# Editing an antibody against a Spiroplasma pentapeptide repeat protein

The target is a pentapeptide repeat-containing protein from Spiroplasma citri.

Target sequence, possibly a single domain: MDLEDADLRDAKLQGTDLSFVDLQGTYLRWANLSFANLRDAKLQEAKLQDVEITRQQLDQLTVIEEEL

Starting antibody Fv, with the heavy and light chains each numbered sequentially: VH: QVQLLESGGKLVKPGGSLRLSCAASGFTFSDYGMIWIRQAPGKGLEWISYISLSGDSTIYADSLMGRFTISRDNAKNSLYLQMNSLRTEDTAVYYCAREPVFSLGPPPTVKDFYHWGQGTLVTVSS VL: DIVMTQSPLSLPVTPGEPASISCRSSQSLLLSNGYNLLEWYLQKPGQSPQLLIYLASNRNSGVPDRFSGSGSGTDFTLKISRVEAEDAGVYYCMQALEYPYTFGGGTKVEIK

Predicted starting complex, target first:
Amino acid sequence: MDLEDADLRDAKLQGTDLSFVDLQGTYLRWANLSFANLRDAKLQEAKLQDVEITRQQLDQLTVIEEEL
Amino acid sequence: QVQLLESGGKLVKPGGSLRLSCAASGFTFSDYGMIWIRQAPGKGLEWISYISLSGDSTIYADSLMGRFTISRDNAKNSLYLQMNSLRTEDTAVYYCAREPVFSLGPPPTVKDFYHWGQGTLVTVSS
Amino acid sequence: DIVMTQSPLSLPVTPGEPASISCRSSQSLLLSNGYNLLEWYLQKPGQSPQLLIYLASNRNSGVPDRFSGSGSGTDFTLKISRVEAEDAGVYYCMQALEYPYTFGGGTKVEIK
Repeated sequence: MDLEDADLRDAKLQGTDLSFVDLQGTYLRWANLSFANLRDAKLQEAKLQDVEITRQQLDQLTVIEEEL
Repeated sequence: QVQLLESGGKLVKPGGSLRLSCAASGFTFSDYGMIWIRQAPGKGLEWISYISLSGDSTIYADSLMGRFTISRDNAKNSLYLQMNSLRTEDTAVYYCAREPVFSLGPPPTVKDFYHWGQGTLVTVSS
Repeated sequence: DIVMTQSPLSLPVTPGEPASISCRSSQSLLLSNGYNLLEWYLQKPGQSPQLLIYLASNRNSGVPDRFSGSGSGTDFTLKISRVEAEDAGVYYCMQALEYPYTFGGGTKVEIK
């Protein structure tokens, strides 16, 4: 599934299967990704500020180094 | 306010069975993974089981495999622990807890922290 | 399983004095992004545990600033700069890197 550059701000995606999804450049600010399966998802340049996650997802989701 | 209330703890003979309940309120129960943790009298804390939002995925501490079953009923906002073949070593206060959620940002912050119930005492004795 | 080792087991402290608790893990808790999946809890008598520190060094909301966490990798420390009577209880470290989550054996802080 290809969601590159999509607008998913505030999306309720908790517990969903997003494995192998192309999320490059996706607008995800305030989305709920907690408990979602993000295995091998592409997250380069995704806008992840204030995204809700679990502890287990911290290793998968690199902190964004862009200026905010 | 987030509340978790465990119930069902009592005295049970070795080899017996017991079902614990955890009633949840103050949050959308179906949006969170849930956990059971126990503490034997005078001892430390032991994580024992996890269940996913829908109940489709479960994880158990290896030492408890096969004897305990975690389940949930999202319509009733309730978490359960079915304990079978109880041993004296299972004597403990049992806590239910909500898996925490973080808000990702530099730095990550706890949005919905580990919230624990007050516990229910299970005593396994002859 | 990751083994968590706390010291000391018992820590009598005079009110107003500092306290320091050590926690060591059998494996590194450091993530590639620089965060450590280490938490500190306080269990006051008759109560359930309450979160003090997450990610090794971040205070939970409502936790006084006299509590501080430090360390990285395998060695972690909780410090209380000036112990107060309400700080009495058992302190636990916990690793949250992998299931099963495991706790240190606890440090009982007693007010003399």

All structures and changes in binding described here come from computation, and none has been measured.

## The edges of the site and target Arg55

The first variant combines heavy L53D with light N33S. Heavy Leu53 rests against target Gln14 and Phe35, while light Asn33 grazes target Leu58. Do these edits damage binding?

Prediction: They do, and the starting design remains the parent sequence. The variant has no reliable modelled pose. A charged aspartate may be a poor partner for the target's aromatic ring, but either edit could be responsible.

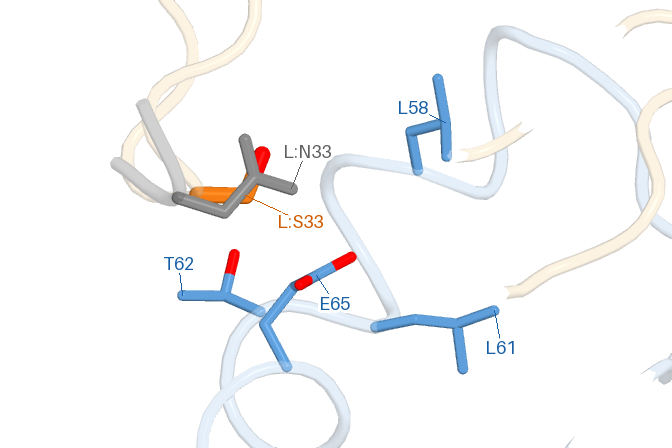
Light N33S with target Leu58, Leu61, Thr62 and Glu65, showing the old side chain in gray, the new one in orange and the target in blue. Dashes in these pictures mark polar contacts in a single prediction; only those that persist from model to model count as bonds in the text.

Light L37I and E39R change two neighbors of target Arg55: light Leu37 lies against it, and light Glu39 forms a salt bridge with it. Would this variant lose grip?

Prediction: Yes, its grip would loosen, so the edits are dropped. Its contacts are uncertain, but replacing an acid with arginine probably turns attraction to target Arg55 into repulsion.

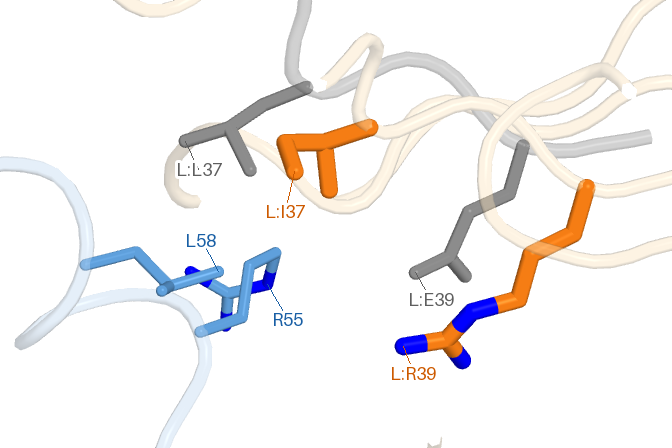
Light L37I and E39R with target Arg55 and Leu58.

Next come heavy F102L and Y114R. Heavy Phe102 makes a backbone hydrogen bond with target Ile53 and leans on target Arg55, which heavy Tyr114 only brushes. Does the variant hold on as well as before?

Prediction: No, it holds on less well and is set aside. With no dependable structure, contacts cannot explain the loss or assign it to either edit.

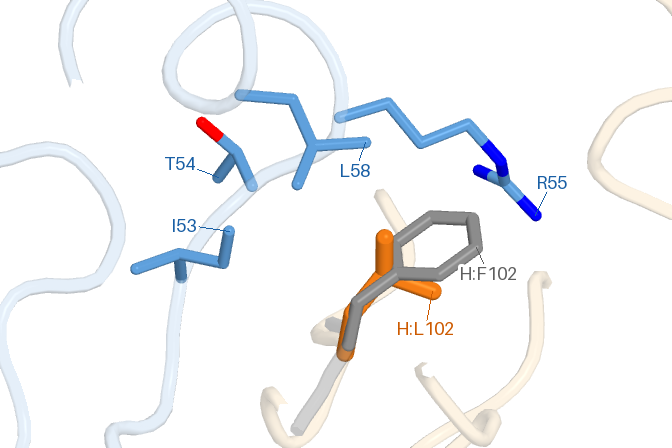
Heavy F102L with target Ile53, Thr54, Arg55 and Leu58.

## Along the heavy CDR3 loop

Heavy L104F is paired with light N33T. Heavy Leu104 hydrogen-bonds to target Asp50 and Val51, backbone to backbone, and nestles among target Val51, Ile53 and Leu61. Light Asn33 skims target Leu58. Would binding be weaker or stronger?

Prediction: Probably neither, and the parent sequence stays. Heavy Phe104 keeps the old contacts and also reaches target Leu48, Leu58 and Glu65, while light Thr33 meets target Thr62. This largely hydrophobic patch seems to have room for a ring, although the extra contact brings no evident gain.

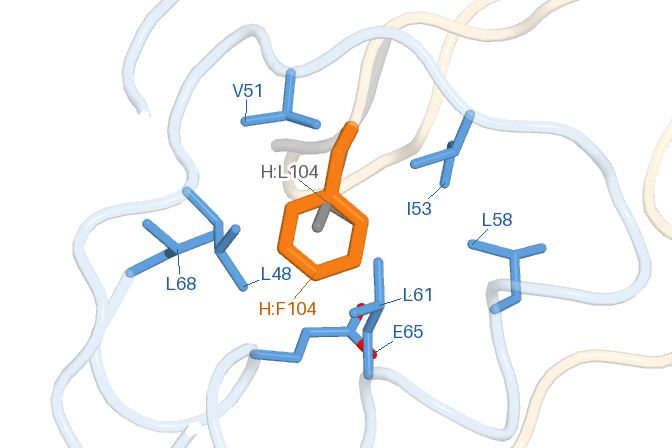
Heavy L104F with target Leu48, Val51, Ile53, Leu58, Leu61, Glu65 and Leu68.

Heavy P100W and light E39R both border target Arg55, which touches heavy Pro100 and pairs with the charge of light Glu39. Which binds more strongly, the variant or the parent sequence?

Prediction: The parent sequence does, and it is retained. The variant cannot be placed with confidence. Both variants carrying light E39R have fared worse, which fits charge repulsion, though the bulky tryptophan may also crowd the site.

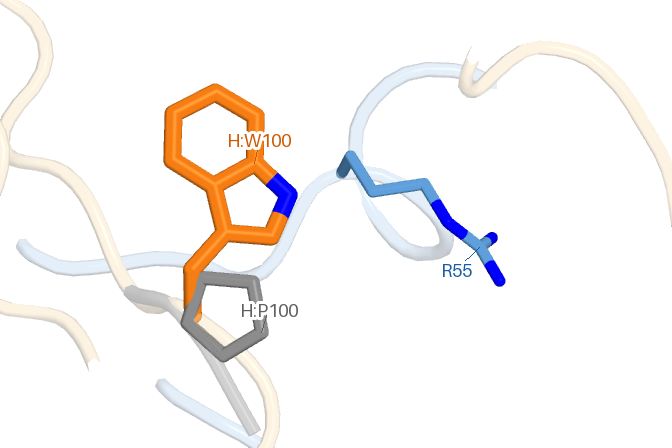
Heavy P100W with target Arg55.

Heavy Y32M and P106K alter more peripheral residues. Heavy Tyr32 just reaches target Phe35, and heavy Pro106 has no lasting contact with the target. Would these edits give a firmer hold?

Prediction: Yes, and this variant becomes the parent sequence. Heavy Met32 still only grazes target Phe35, but heavy Lys106 now lies against target Leu68. Lysine's long side chain, or a loop freed from proline's constraint, may help, though the two edits are not tested separately.

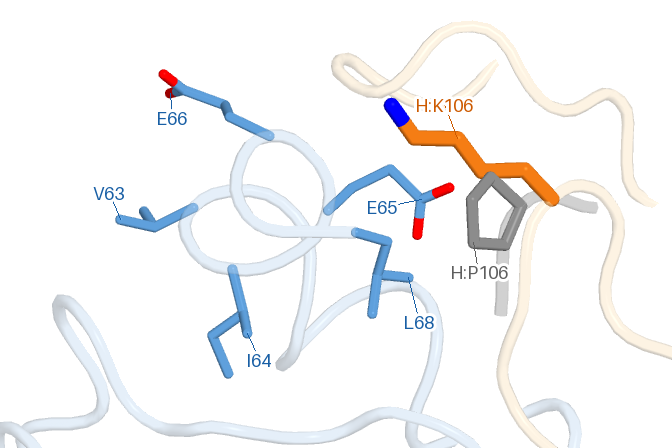
Heavy P106K with target Val63, Ile64, Glu65, Glu66 and Leu68.

## Where both chains meet the target helix

Heavy Y114K comes with light Y101F. Heavy Tyr114 brushes target Arg55, while light Tyr101 presses against that arginine and hydrogen-bonds to target Gln56. Does the pair harm binding?

Prediction: It doesn't; binding is stable, and the parent sequence is unchanged. Heavy Lys114 makes no persistent contact. Light Phe101 lacks the hydrogen-bonding hydroxyl but touches both target residues. New contacts, from heavy Phe102 to target Thr54 and from light Tyr99 to target Gln56, may offset the lost bond.

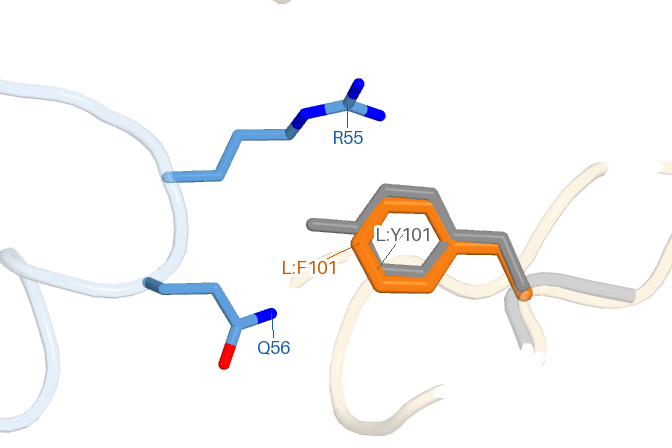
Light Y101F with target Arg55 and Gln56.

Now consider heavy E99D with light A96W. Heavy Glu99 touches target Phe35 and forms a salt bridge with target Arg55. Light Ala96 sits against the same arginine, with a backbone hydrogen bond to target Gln56. Would the antibody's grip slip?

Prediction: Yes, it would loosen, and neither edit is kept. No trustworthy pose emerges. The shorter aspartate may struggle to reach the arginine, and tryptophan may not fit where alanine does.

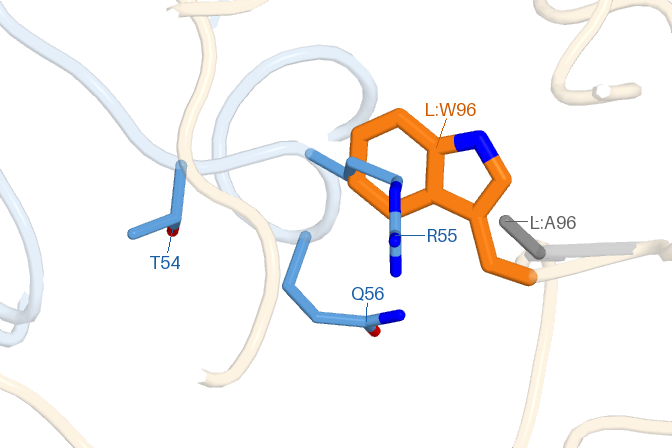
Light A96W, laid onto the pose of the parent sequence, with target Thr54, Arg55 and Gln56.

## Target Phe35 and the nearby heavy loops

Heavy L53R and K106D both change charge. Heavy Leu53 contacts target Gln14 and Phe35, and heavy Lys106 contacts target Leu68. Does the variant still hold on as well?

Prediction: No, it holds less well and is discarded. Its placement is uncertain. The target is acidic, especially near its C terminus, so aspartate at heavy 106 could be repelled. Arginine might also be awkward at heavy 53.

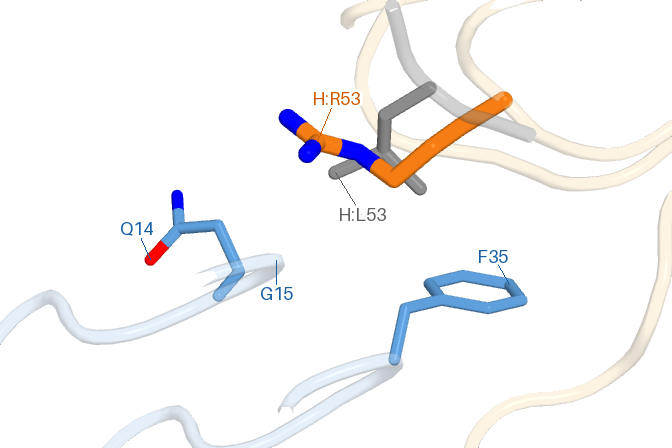
Heavy L53R with target Gln14, Gly15 and Phe35.

Heavy L53P and F102I replace the leucine beside target Gln14 and Phe35 and the phenylalanine that bonds to target Ile53 and touches target Arg55. Is binding weaker or stronger?

Prediction: Most likely about equal, so the parent sequence stands. Heavy Pro53 keeps only target Phe35, heavy Ile102 preserves both interactions, and light Tyr99 and Tyr101 gain contact with target Gln56. An aromatic ring appears unnecessary at heavy 102, whose hydrogen bond comes from the backbone.

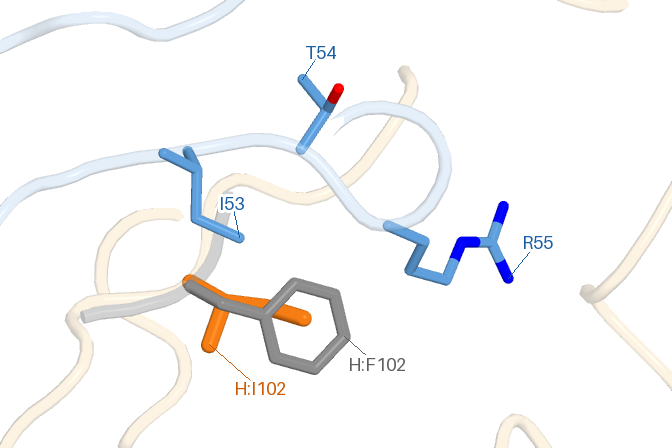
Heavy F102I with target Ile53, Thr54 and Arg55.

Heavy M32Y restores tyrosine where methionine skims target Phe35, and heavy L53T shortens the side chain facing target Gln14 and Phe35. Which binds better, this variant or the parent sequence?

Prediction: Neither; they look equivalent, and the edits are not adopted. Heavy Tyr32 and Thr53 both rest on target Phe35, while heavy 53 again gives up target Gln14. That particular contact seems dispensable.

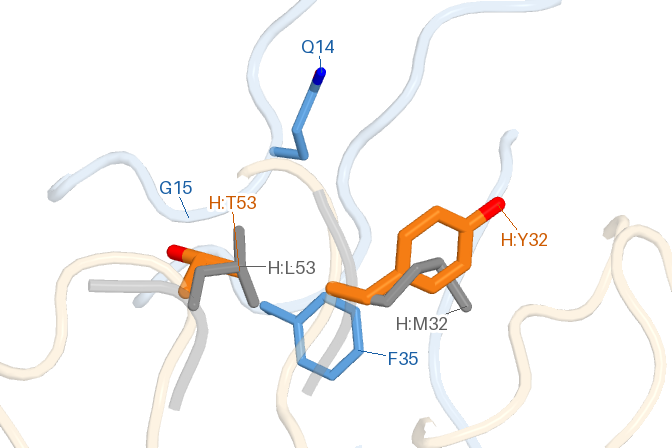
Heavy L53T and M32Y with target Gln14, Gly15 and Phe35.

Heavy M32Y appears again, now with heavy P100L. The methionine makes glancing contact with target Phe35, and the proline lies against target Arg55. Would this pair hold the target more firmly?

Prediction: Yes, far more firmly, and both edits enter the parent sequence. Heavy Tyr32 settles against target Phe35 and heavy Leu100 against target Arg55. Heavy Glu99 and Phe102 gain contact with target Thr54, and light Leu37 with target Arg55. Since restoring tyrosine gives no net gain in the previous variant, leucine may be the larger contributor, perhaps by letting the loop relax onto the target. The edits could also work together.

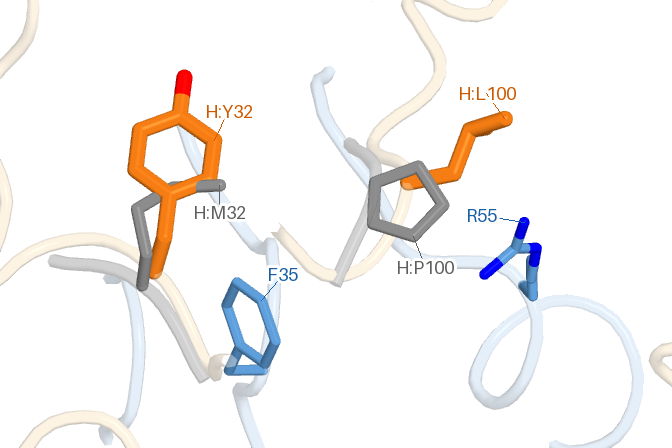
Heavy P100L and M32Y with target Phe35 and Arg55.

## The target strand from Asp50 to Thr54

Heavy V101Y and S103N enlarge two loop residues. Heavy Val101 fits against target Ser34, Phe35 and Glu52, while heavy Ser103 lightly touches target Asp50 and Val51. Does binding suffer?

Prediction: It does, severely, and the variant is dropped. Heavy Tyr101 trades target Glu52 for Thr54, and heavy Asn103 meets target Asp50. Heavy Tyr50 and Leu104 pick up target Phe35 and Leu61 respectively, but light Leu37 loses target Arg55. The added bulk may shift the antibody into a poorer fit despite the new contacts.

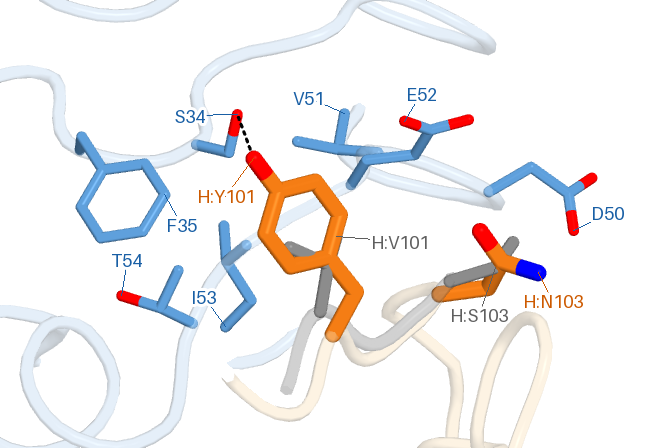
Heavy V101Y and S103N with target Ser34, Phe35, Asp50, Val51, Glu52, Ile53 and Thr54.

Heavy S103P changes the same serine beside target Asp50 and Val51, and heavy K111Y replaces a lysine salt-bridged to target Glu52. Would this variant lose grip?

Prediction: Yes, a great deal, so the parent sequence stays. Heavy Pro103 contacts target Asp50, heavy Tyr111 scarcely reaches target Glu52, and heavy Lys106 loses target Leu68. The missing salt bridge is a plausible cause, and proline may also distort the loop.

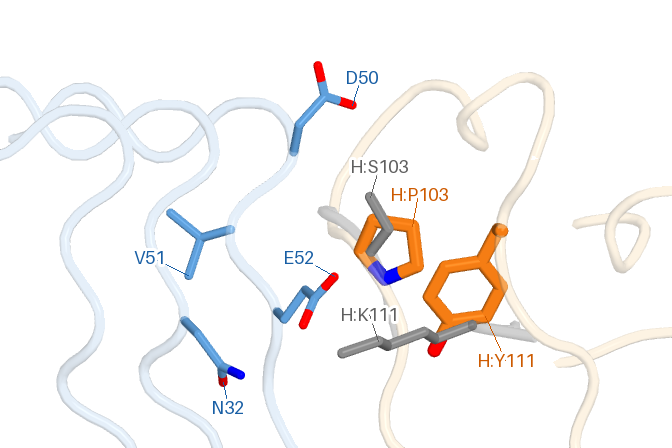
Heavy S103P and K111Y with target Asn32, Asp50, Val51 and Glu52.

Heavy F102L is now paired with light E98Q. Heavy Phe102 bonds to the backbone of target Ile53 and touches target Thr54, Arg55 and Leu58. Light Glu98 grazes target Gln56. Does the variant hold on as well as before?

Prediction: Yes, and even better, making it the new parent sequence. Heavy Leu102 keeps all those partners except target Thr54, and light Gln98 remains marginal. Target Arg55 gains a backbone hydrogen bond with heavy Leu100, a hydrogen bond with heavy Tyr114 and closer contact with light Glu39. Hydrogen bonds from light Tyr41 to target Arg55 and from light Ala96 to target Gln56 disappear.

The smaller leucine may let the arginine seat better, and removing a negative charge may suit this acidic target. Heavy F102L fares worse earlier, alongside heavy Y114R, so the partner edit or the surrounding sequence seems to matter.

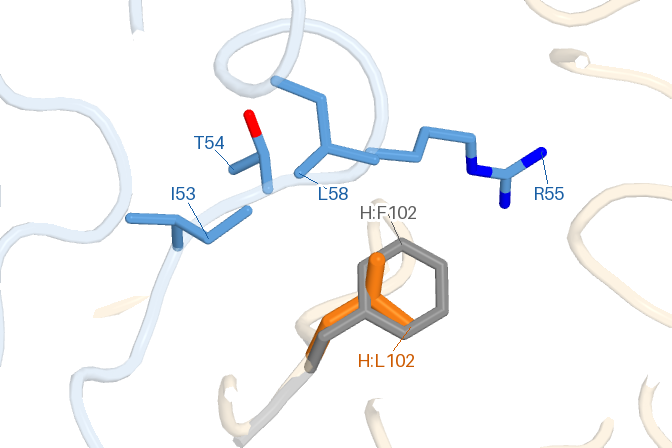
Heavy F102L with target Ile53, Thr54, Arg55 and Leu58.

## Around target Phe35 and Leu58

Heavy Y32F and L53H alter two residues lying against target Phe35, with heavy Leu53 also touching target Gln14. Would the variant bind more weakly or more strongly?

Prediction: Much more weakly, most likely, and it is not kept. Heavy Phe32 only brushes target Phe35, and heavy His53 retains just target Gln14. Although heavy Tyr50 gains target Phe35, heavy Val101 loses target Ser34 and Phe35, and heavy Leu100 loses its backbone bond to target Arg55. Disturbing this cluster seems to unsettle the CDR3 loop too.

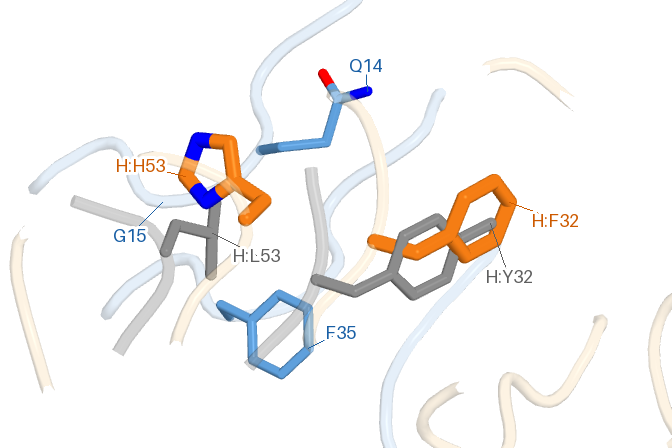
Heavy L53H and Y32F with target Gln14, Gly15 and Phe35.

Heavy L102I comes with light Y99R. Heavy Leu102 bonds to target Ile53 and rests on target Arg55 and Leu58, while light Tyr99 skims target Gln56. Which binds more strongly, variant or parent sequence?

Prediction: The parent sequence, by a wide margin, so it stays. Heavy Ile102 keeps target Ile53 and Arg55 but loses Leu58, and light Arg99 remains peripheral. Heavy Ser103 and light Ala96 gain hydrogen bonds to target Asp50 and Gln56 respectively, yet target Arg55 loses its bond to heavy Tyr114 and its contact with light Leu37. Isoleucine branches nearer the backbone and may fit this version of the loop poorly. It is tolerated in an earlier variant, however, so the light edit could be responsible.

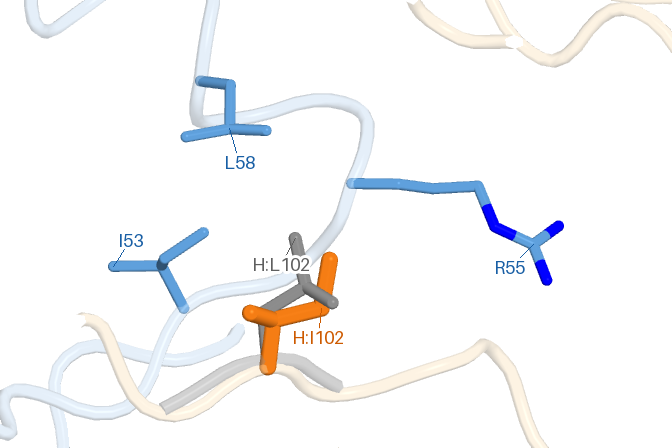
Heavy L102I with target Ile53, Arg55 and Leu58.

## The whole interface

The best design carries heavy P100L, F102L and P106K plus light E98Q. It is predicted to bind far better than the start, with moderate confidence in the modelled interface.

Final sequence: VH: QVQLLESGGKLVKPGGSLRLSCAASGFTFSDYGMIWIRQAPGKGLEWISYISLSGDSTIYADSLMGRFTISRDNAKNSLYLQMNSLRTEDTAVYYCARELVLSLGKPPTVKDFYHWGQGTLVTVSS VL: DIVMTQSPLSLPVTPGEPASISCRSSQSLLLSNGYNLLEWYLQKPGQSPQLLIYLASNRNSGVPDRFSGSGSGTDFTLKISRVEAEDAGVYYCMQALQYPYTFGGGTKVEIK

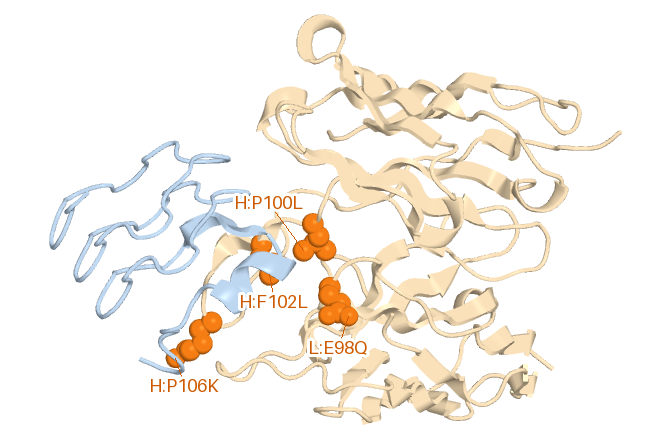
The final complex, with the target in pale blue, the binder in pale orange and side chains that differ from the start as orange spheres.

The predictions favor a binder that surrounds target Arg55, with glutamates at heavy 99 and light 39 to pair with its charge. Leucines at heavy 100 and 102, a small residue at light 96 and a ring at light 101 complete that site. Along the target strand, they favor backbone hydrogen bonds from heavy 102 and 104, a hydrophobic side chain at heavy 104 and lysine at heavy 111 opposite target Glu52. Lysine at heavy 106 also appears suited to this acidic target.

Around target Phe35, the favored residues are heavy Tyr32, a compact heavy Val101 and an uncharged residue at heavy 53 that stays against the ring, such as leucine, proline or threonine. Because every variant pairs two edits, these individual preferences remain inferences. The predictions argue against positive charge at light 39, large rings at heavy 100, heavy 101 or light 96, and giving up the salt bridge at heavy 111.